The target is a DUF488 family protein from Bacillota.

Target sequence: MDLRIGRVYRDEPAPPGAYRVLVDRLWPRGIRKEDAPWDAWWKDLTPSDALRRWYHQDPEGRWDGFRRRYREELDALGDEVTAPALAACRRYGTVVLLTAARNPDRSHVPVLRQWLIERLGEAAGA

Starting binder sequence: SNIMITKYVVWPWFEDANGEEISLQEVYNMVDFSPEEAELIEVASEPEGINEEQKETFIELMEKVAEENGYTLKYEIEEFEEEQ

Structure prediction before any mutation:
């Protein structure tokens, strides 16, 4: 299982057979639906509006809290929301989480990646 | 019968005082929008498009954001027809 983080607009080519997924809340500028370089959009796995507003009141002081609260939001999602994403991860072997963020390491995407790894490990740990 | 409606996709971005691009996603992450404003931005950014009233309100919001932050607003608009 290979979960990668990549950027919209400037990515290295994904390996053949990789599943590419947009994990931003907003659709990136200038990309028509028919030209999108991703196979799915996991909009419902992104941080809530309330969490984003809370975090941006004090980003330097609230980064650790943002990561903790975002993980809690992911944990609270029902299986009807999360099951398709987990099934895709099991099916494709390589998944690329795409974001338009200029600094993906300082975004929500690493938290989502780690959460997916943990959920996939729970199913695989039998 | 066919009923055609006009839809729009508005693609905004911003430039700071140095001319560097700031994406709508970055602004969305930095600015504390009201719930109504946030919903409009999310709807307006979807590739299926918005109606004319939503387009006008969205552009007004983007102009307000640019003014309040000292940015220059840029945008392109695509207009198309859709069968209901």
């Amino acid at each position: 299982m290979d979960l990668r983080i990549g950027r919209v607009y400037r990515d290295e080519p994904a390996p053949p057979g990789a599943y590419r997924v947009l994990v931003d809340r907003l659709w990136p500028r200038g990309i028509r639906k028919e030209d999108a370089p991703w196979d799915a959009w996991w909009k419902d796995l992104t941080p809530s509006d309330a969490l984003r507003r809370w975090y941006h009141q004090d980003p330097e002081g609230r980064w650790d809290g943002f990561r903790r609260r975002y993980r809690e939001e992911l944990d609270a999602l029902g299986d009807e929301v999360t099951a398709p994403a987990l099934a895709a991860c099991r099916r494709y072997g390589t998944v690329v989480l795409l974001t338009a963020a200029r600094n993906p390491d300082r975004s929500h995407v690493p938290v989502l990646r780690q959460w997916l790894i943990e959920r996939l490990g729970e199913a695989a740990g039998a | 019968s066919n009923i055609m409606i006009t839809k729009y996709v508005v693609w905004p971005w911003f430039e700071d005082a140095n001319g560097e691009e700031i994406s709508l996603q970055e602004v969305y992450n930095m600015v504390d929008f009201s719930p109504e404003e946030a919903e409009l931005i999310e709807v307006a950014s979807e590739p299926e498009g918005i109606n004319e009233e939503q387009k006008e309100t969205f552009i007004e919001l983007m102009e307000k954001v640019a003014e309040e932050n000292g940015y220059t607003l840029k945008y392109e608009i695509e207009e198309f027809e859709e069968e209901q």

All structures, and all verdicts on whether a mutation strengthens, weakens or preserves binding, are computed rather than measured.

Q: Can P12→A, in the binder's first strand, be regarded as beneficial for predicted engagement of the target?

A: Yes, it is predicted to be beneficial. P12 only grazes target R29, and alanine makes no lasting contact. Elsewhere, binder E42, S45 and E48 lose contacts with target R25, L26 and K33, respectively, so the contacts do not explain the gain. Alanine may suit the strand better, since proline lacks a backbone NH for hydrogen bonding. This design becomes the incumbent.

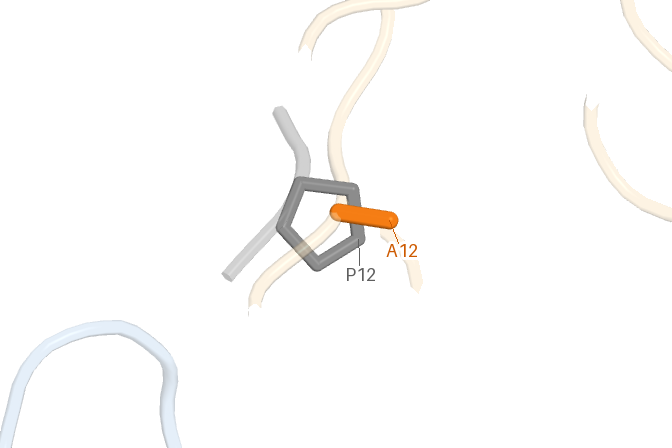
P12→A, with no target residue near enough to draw; close-ups show the old side chain in gray, the new in orange and any target residues in blue. In every panel, a dashed line is a polar contact in that particular model; a bond that most other predictions lack is treated as absent in the text.

Q: Is the E21→Y variant, altered in the second strand, predicted to bind the target more tightly than the incumbent?

A: No; predicted binding is far weaker. E21 forms a salt bridge with target R29. Tyrosine gives that up and hydrogen-bonds to target R102 through the backbone, while binder W11 loses touch with target R32. The missing negative charge beside R29 is the likeliest cause, and E21 stays.

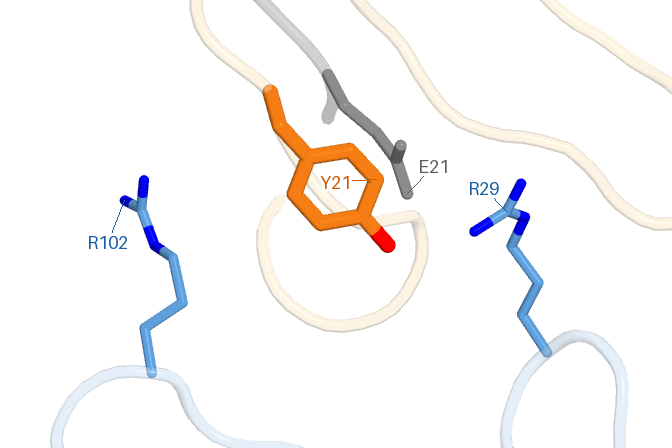
E21→Y with target R29 and R102.

Q: True or false: compared with the incumbent, W11→Y in the first strand changes predicted binding very little.

A: False; predicted binding deteriorates sharply. W11 lies against R29, G30 and R32 in a target loop, whereas tyrosine reaches only R29 and G30. The broader tryptophan ring probably covers this loop better, though the contact change is small for so large a drop. W11 is kept.

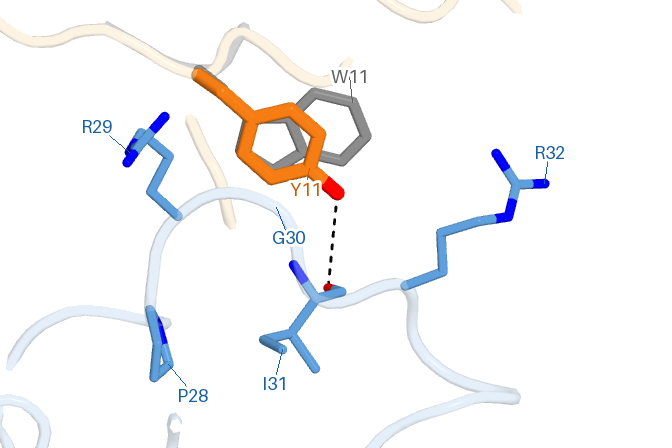
W11→Y with target P28, R29, G30, I31 and R32.

Q: May I ask whether Q25→M, in the first helix, is bad news for predicted binding?

A: No, the prediction is good news. Q25 rests on target L26 and hydrogen-bonds to its backbone. Methionine instead settles against target D24, A100 and A101, where a long, flexible, nonpolar side chain plausibly fits well beside the small alanines. Binder W11 also trades target R32 for W27, and binder E42 regains its packing against target R25. The new incumbent carries A12 and M25.

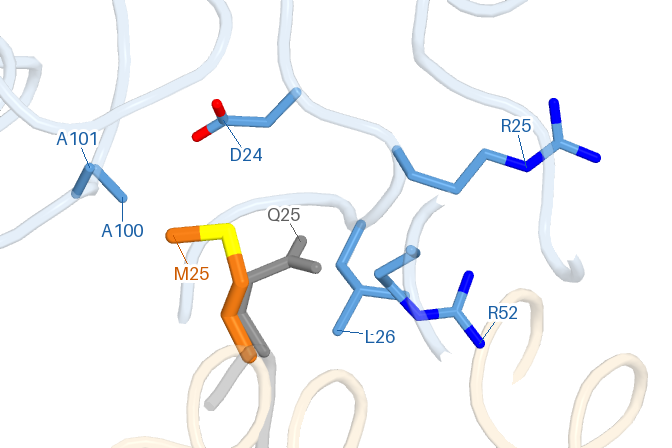
Q25→M with target D24, R25, L26, R52, A100 and A101.

Q: Does E26→F, in the first helix, count as beneficial for modelled engagement of the target?

A: No, it is predicted to be highly detrimental. E26 makes a salt bridge with target R102, which phenylalanine cannot form. The variant has no reliable placement on the target, so its contacts are unknown, but the lost charge pairing is a reasonable suspect. E26 remains.

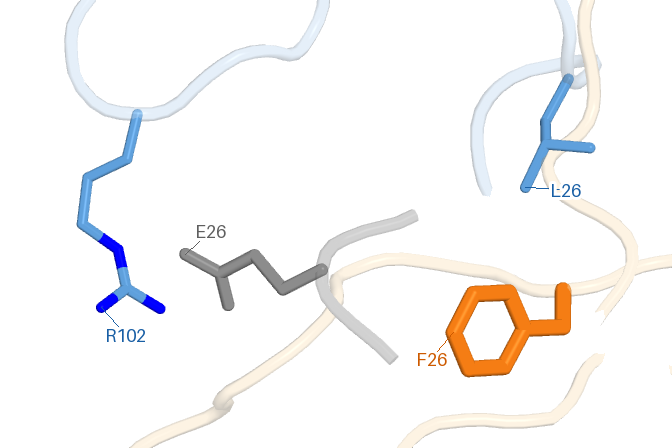
E26→F laid onto the incumbent's pose, with target L26 and R102.

Q: Is the binder with N29→K, also in the first helix, expected to hold the target more tightly than the incumbent?

A: No; binding is expected to be much weaker. N29 sits against target H56, and with lysine the position of the binder becomes uncertain. A long, positive side chain may be unwelcome so near target R52, although there is no dependable structure to confirm this. The mutation is dropped.

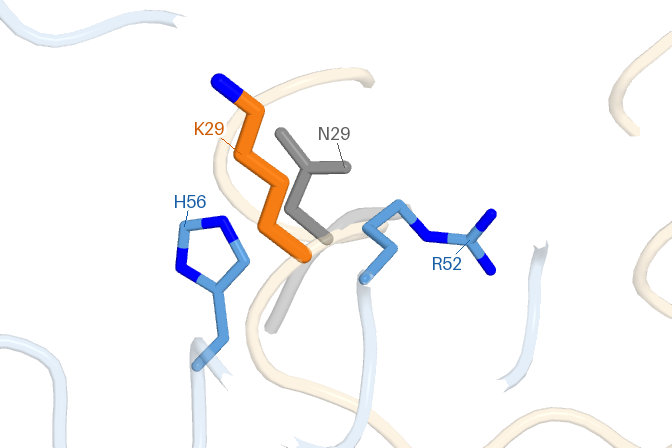
N29→K laid onto the incumbent's pose, with target R52 and H56.

Q: True or false: P47→F, in the loop after the second helix, makes little difference to computed binding.

A: False; computed binding deteriorates greatly. P47 nestles against target W27 and K33, but phenylalanine retains only K33. Proline's compact ring probably fits the tryptophan while holding the binder's loop in shape, something a larger hydrophobic group need not reproduce. The incumbent keeps P47.

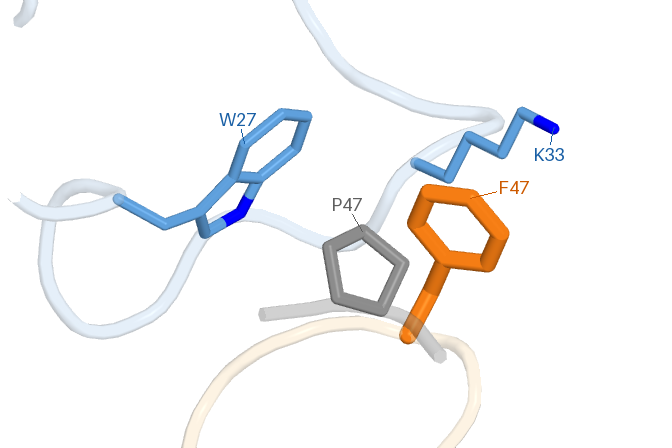
P47→F with target W27 and K33.

Q: If you don't mind my asking, is F33→H, in the loop after the first helix, bad news for predicted binding?

A: No, the prediction is neither good nor bad. Phenylalanine and histidine both just brush target R53, and binder I41 loses its contact with target L26 at no evident cost. Position 33 appears too peripheral for the type of ring to matter much. The incumbent stands.

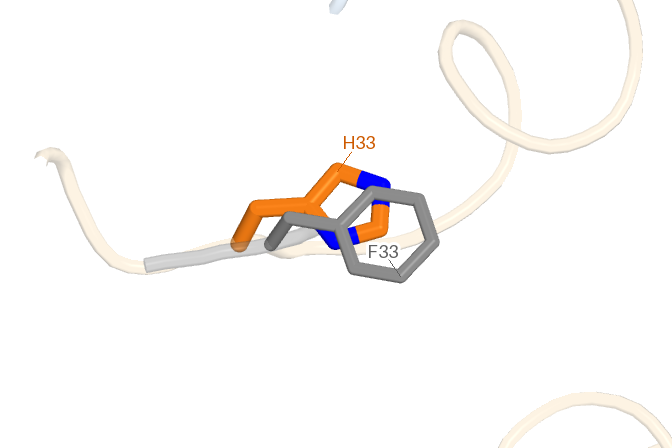
F33→H, with no target residue near enough to draw.

Q: Can Y28→D, in the first helix, be considered beneficial for predicted engagement?

A: No, it is predicted to be inconsequential. Y28 lies against target L26 and R52 and hydrogen-bonds to R52 through both side chain and backbone. Aspartate keeps the L26 contact and the backbone bond, and forms salt bridges with target R25 and R52. Binder A38 gains a backbone hydrogen bond to R25, while binder E42 shifts its packing from target R25 and L26 to K43. Charge pairing seems to compensate for the lost ring without surpassing it, and Y28 stays.

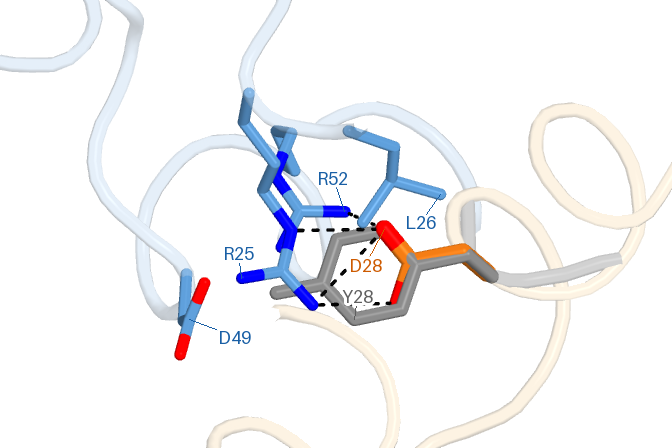
Y28→D with target R25, L26, D49 and R52.

Q: In the model, does the E26→K variant bind the target more tightly than the incumbent?

A: No; modelled binding is far weaker. The mutation replaces the salt bridge to target R102 with a positive charge that would be expected to repel arginine. As with phenylalanine, no trustworthy bound arrangement emerges. Both substitutions remove the acid, which suggests that this helix position needs it. E26 is retained.

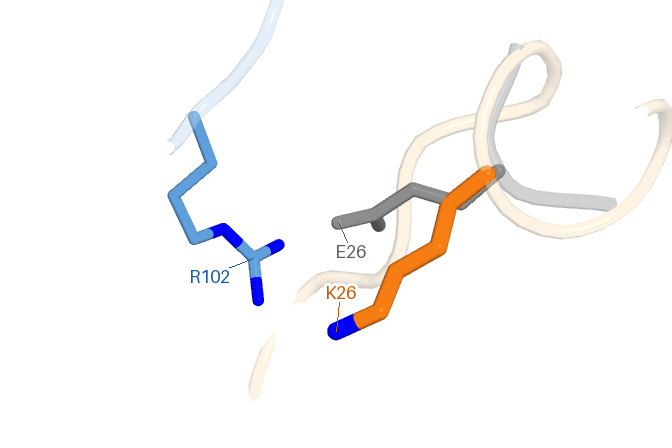
E26→K laid onto the incumbent's pose, with target R102.

Q: True or false: E42→Q, in the second helix, leaves predicted binding close to the incumbent's.

A: True; predicted binding hardly moves. E42 leans on target R25 and L26 and forms a salt bridge with R25. Glutamine, similar in shape, preserves the packing and hydrogen-bonds to target R25 and D49. With both a base and an acid nearby, a neutral amide apparently serves as well as a negative charge. The incumbent is unchanged.

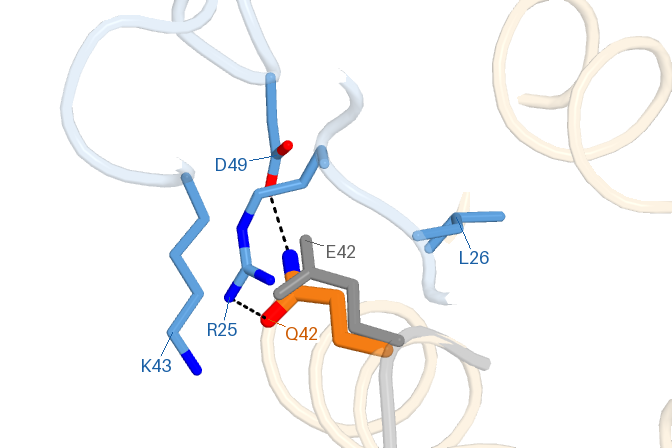
E42→Q with target R25, L26, K43 and D49.

Q: Would you tell me whether M25→I, in the first helix, is bad news for computed binding?

A: Yes, the computation makes it very bad news. Methionine reaches target D24, A100 and A101, while isoleucine touches only target L26, as glutamine did. Binder W11 also loses target W27. Being nonpolar is evidently not enough: the shorter, branched isoleucine seems unable to extend into the space methionine occupies. M25 is kept.

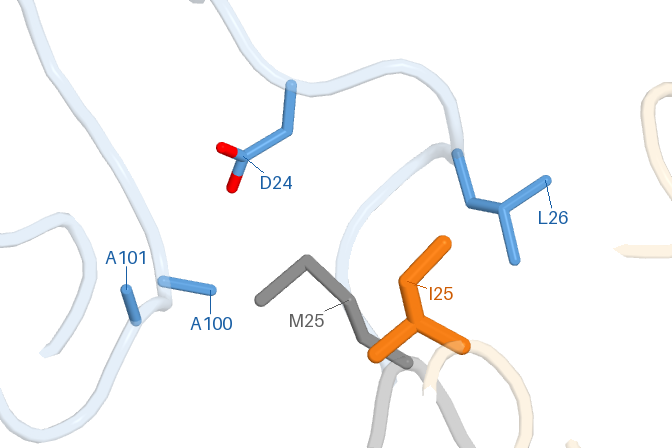
M25→I with target D24, L26, A100 and A101.

Q: Can N29→D, in the first helix, be regarded as helpful for predicted engagement of the target?

A: No, its predicted effect is negligible. Aspartate keeps asparagine's contact with target H56 and adds packing and a salt bridge with target R52, while binder W11 swaps target W27 for R32. Together with the lysine result, this suggests that a short polar side chain suits the site, with no extra reward for negative charge. N29 stays.

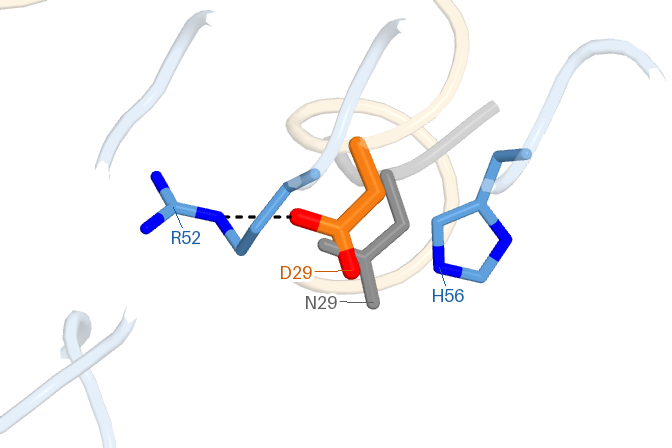
N29→D with target R52 and H56.

Q: Is the loop variant P47→R predicted to bind more tightly than the incumbent?

A: No; predicted binding is much weaker. Like phenylalanine, arginine keeps proline's contact with target K33 and loses the one with target W27. A positive charge beside K33 may add a penalty, but the shared result points more toward the loss of proline's fit and rigidity. P47 remains.

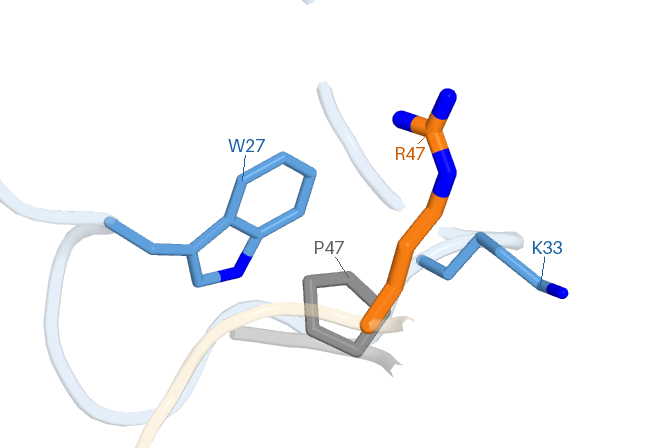
P47→R with target W27 and K33.

Q: True or false: S45→N, in the same binder loop, has very little effect on modelled binding.

A: False; modelled binding deteriorates, though less steeply than with the P47 mutations. Serine hydrogen-bonds to the backbone of target W27. Asparagine does so too and also presses against W27, while binder W11 loses its own contact with that residue. The contacts give no clear explanation, but the larger side chain may crowd the site. S45 is retained.

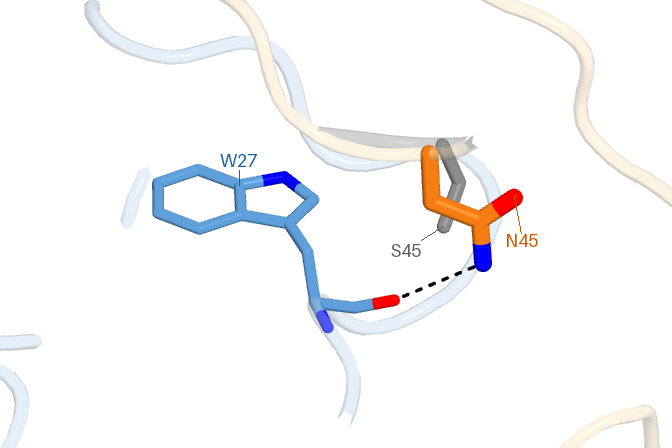
S45→N with target W27.

Q: Might I ask whether E78→I, in the third strand, is bad news for predicted binding?

A: No, it is predicted to be neither good nor bad. The salt bridge between E78 and target R32 gives way to a glancing contact, and binder W11 moves from target W27 to R32. This charge pair seems dispensable, perhaps because W11 takes over some contact with the arginine. The incumbent stands.

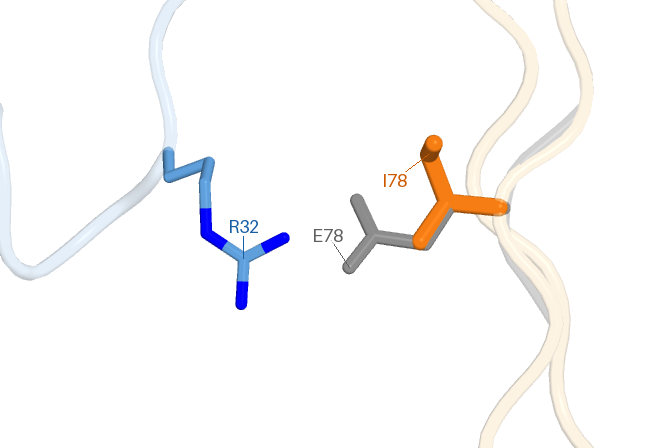
E78→I with target R32.

Q: Is E46→L, in the loop after the second helix, beneficial for computed engagement of the target?

A: No, it is computed to be inconsequential. E46 rests on target W41 and forms a salt bridge with target K43, and leucine keeps only the W41 contact. Binder E48 regains a salt bridge with target K33, while binder W11 loses target W27. Either side chain can apparently cover W41, and the K43 pairing seems optional. E46 stays.

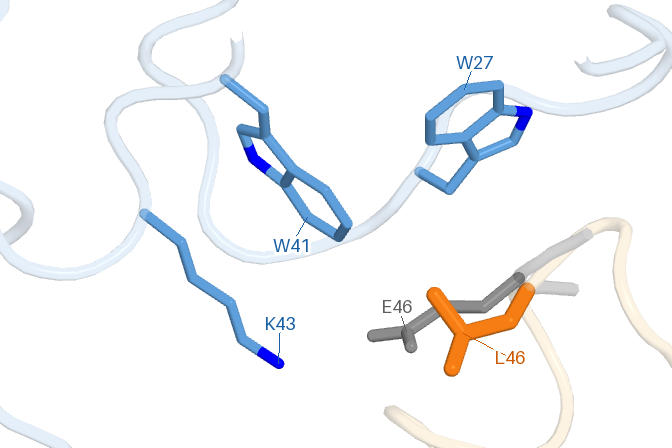
E46→L with target W27, W41 and K43.

Q: With respect to the target, is the F33→K loop variant expected to bind more tightly than the incumbent?

A: No, predicted binding is essentially unchanged. Where phenylalanine skims target R53, lysine forms a salt bridge with target D49 but also brings its charge close to R53. Binder W11 and I41 lose target W27 and L26, respectively. Attraction and repulsion may cancel, or, as histidine suggested, this position may matter little. F33 is kept.

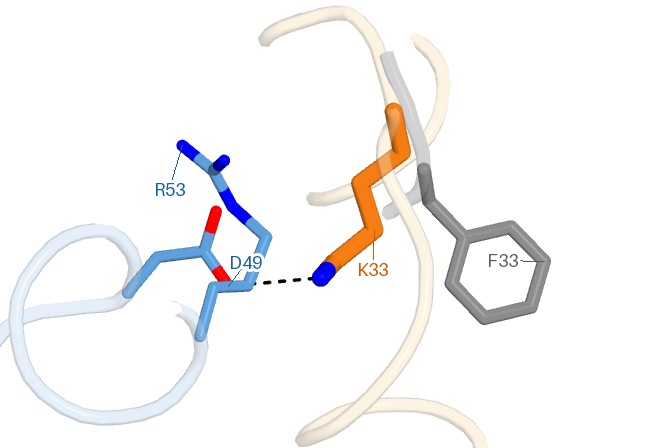
F33→K with target D49 and R53.

The best design overall carries P12→A and Q25→M. It is predicted to bind far better than the starting binder, and its interface is modelled with confidence.

Final binder sequence: SNIMITKYVVWAWFEDANGEEISLMEVYNMVDFSPEEAELIEVASEPEGINEEQKETFIELMEKVAEENGYTLKYEIEEFEEEQ

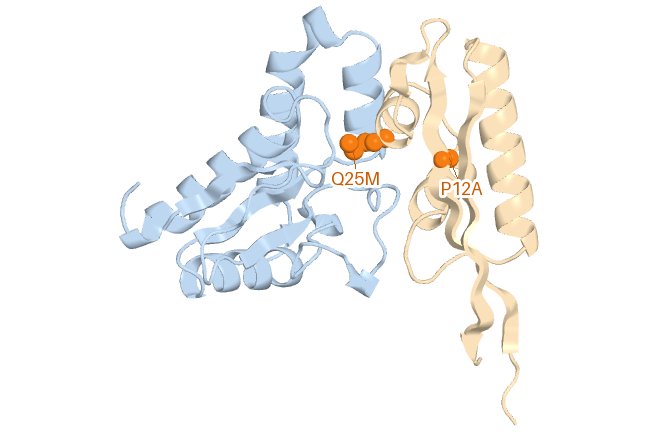
The final complex, with the target in pale blue, the binder in pale orange and the side chains changed from the start as orange spheres.

The predictions favor a binder that fits closely around the target loop from D24 to R32 and pairs acids with particular arginines. They favor glutamate at binder position 21, facing target R29, and at 26, facing target R102. Position 25 does best with a long, unbranched, nonpolar side chain that reaches target D24, A100 and A101. The preferred binder also has tryptophan at 11 across target W27, R29 and G30, a small hydrogen-bonding serine at 45 by the backbone of target W27, and proline at 47 against target W27 and K33. Alanine is favored over proline at 12, possibly for the sake of the binder's own strand.

Other binder positions allow more freedom. The predictions accept tyrosine or aspartate at 28, asparagine or aspartate at 29, glutamate or glutamine at 42, leucine at 46, isoleucine at 78, and histidine or lysine at 33. New salt bridges at 28, 29 and 33 bring no predicted gain.

The predictions argue against removing the acids at binder positions 21 and 26, placing lysine at 29, shrinking the ring at 11, using a short, branched side chain at 25, enlarging the serine at 45, or replacing the proline at 47 with something bulky.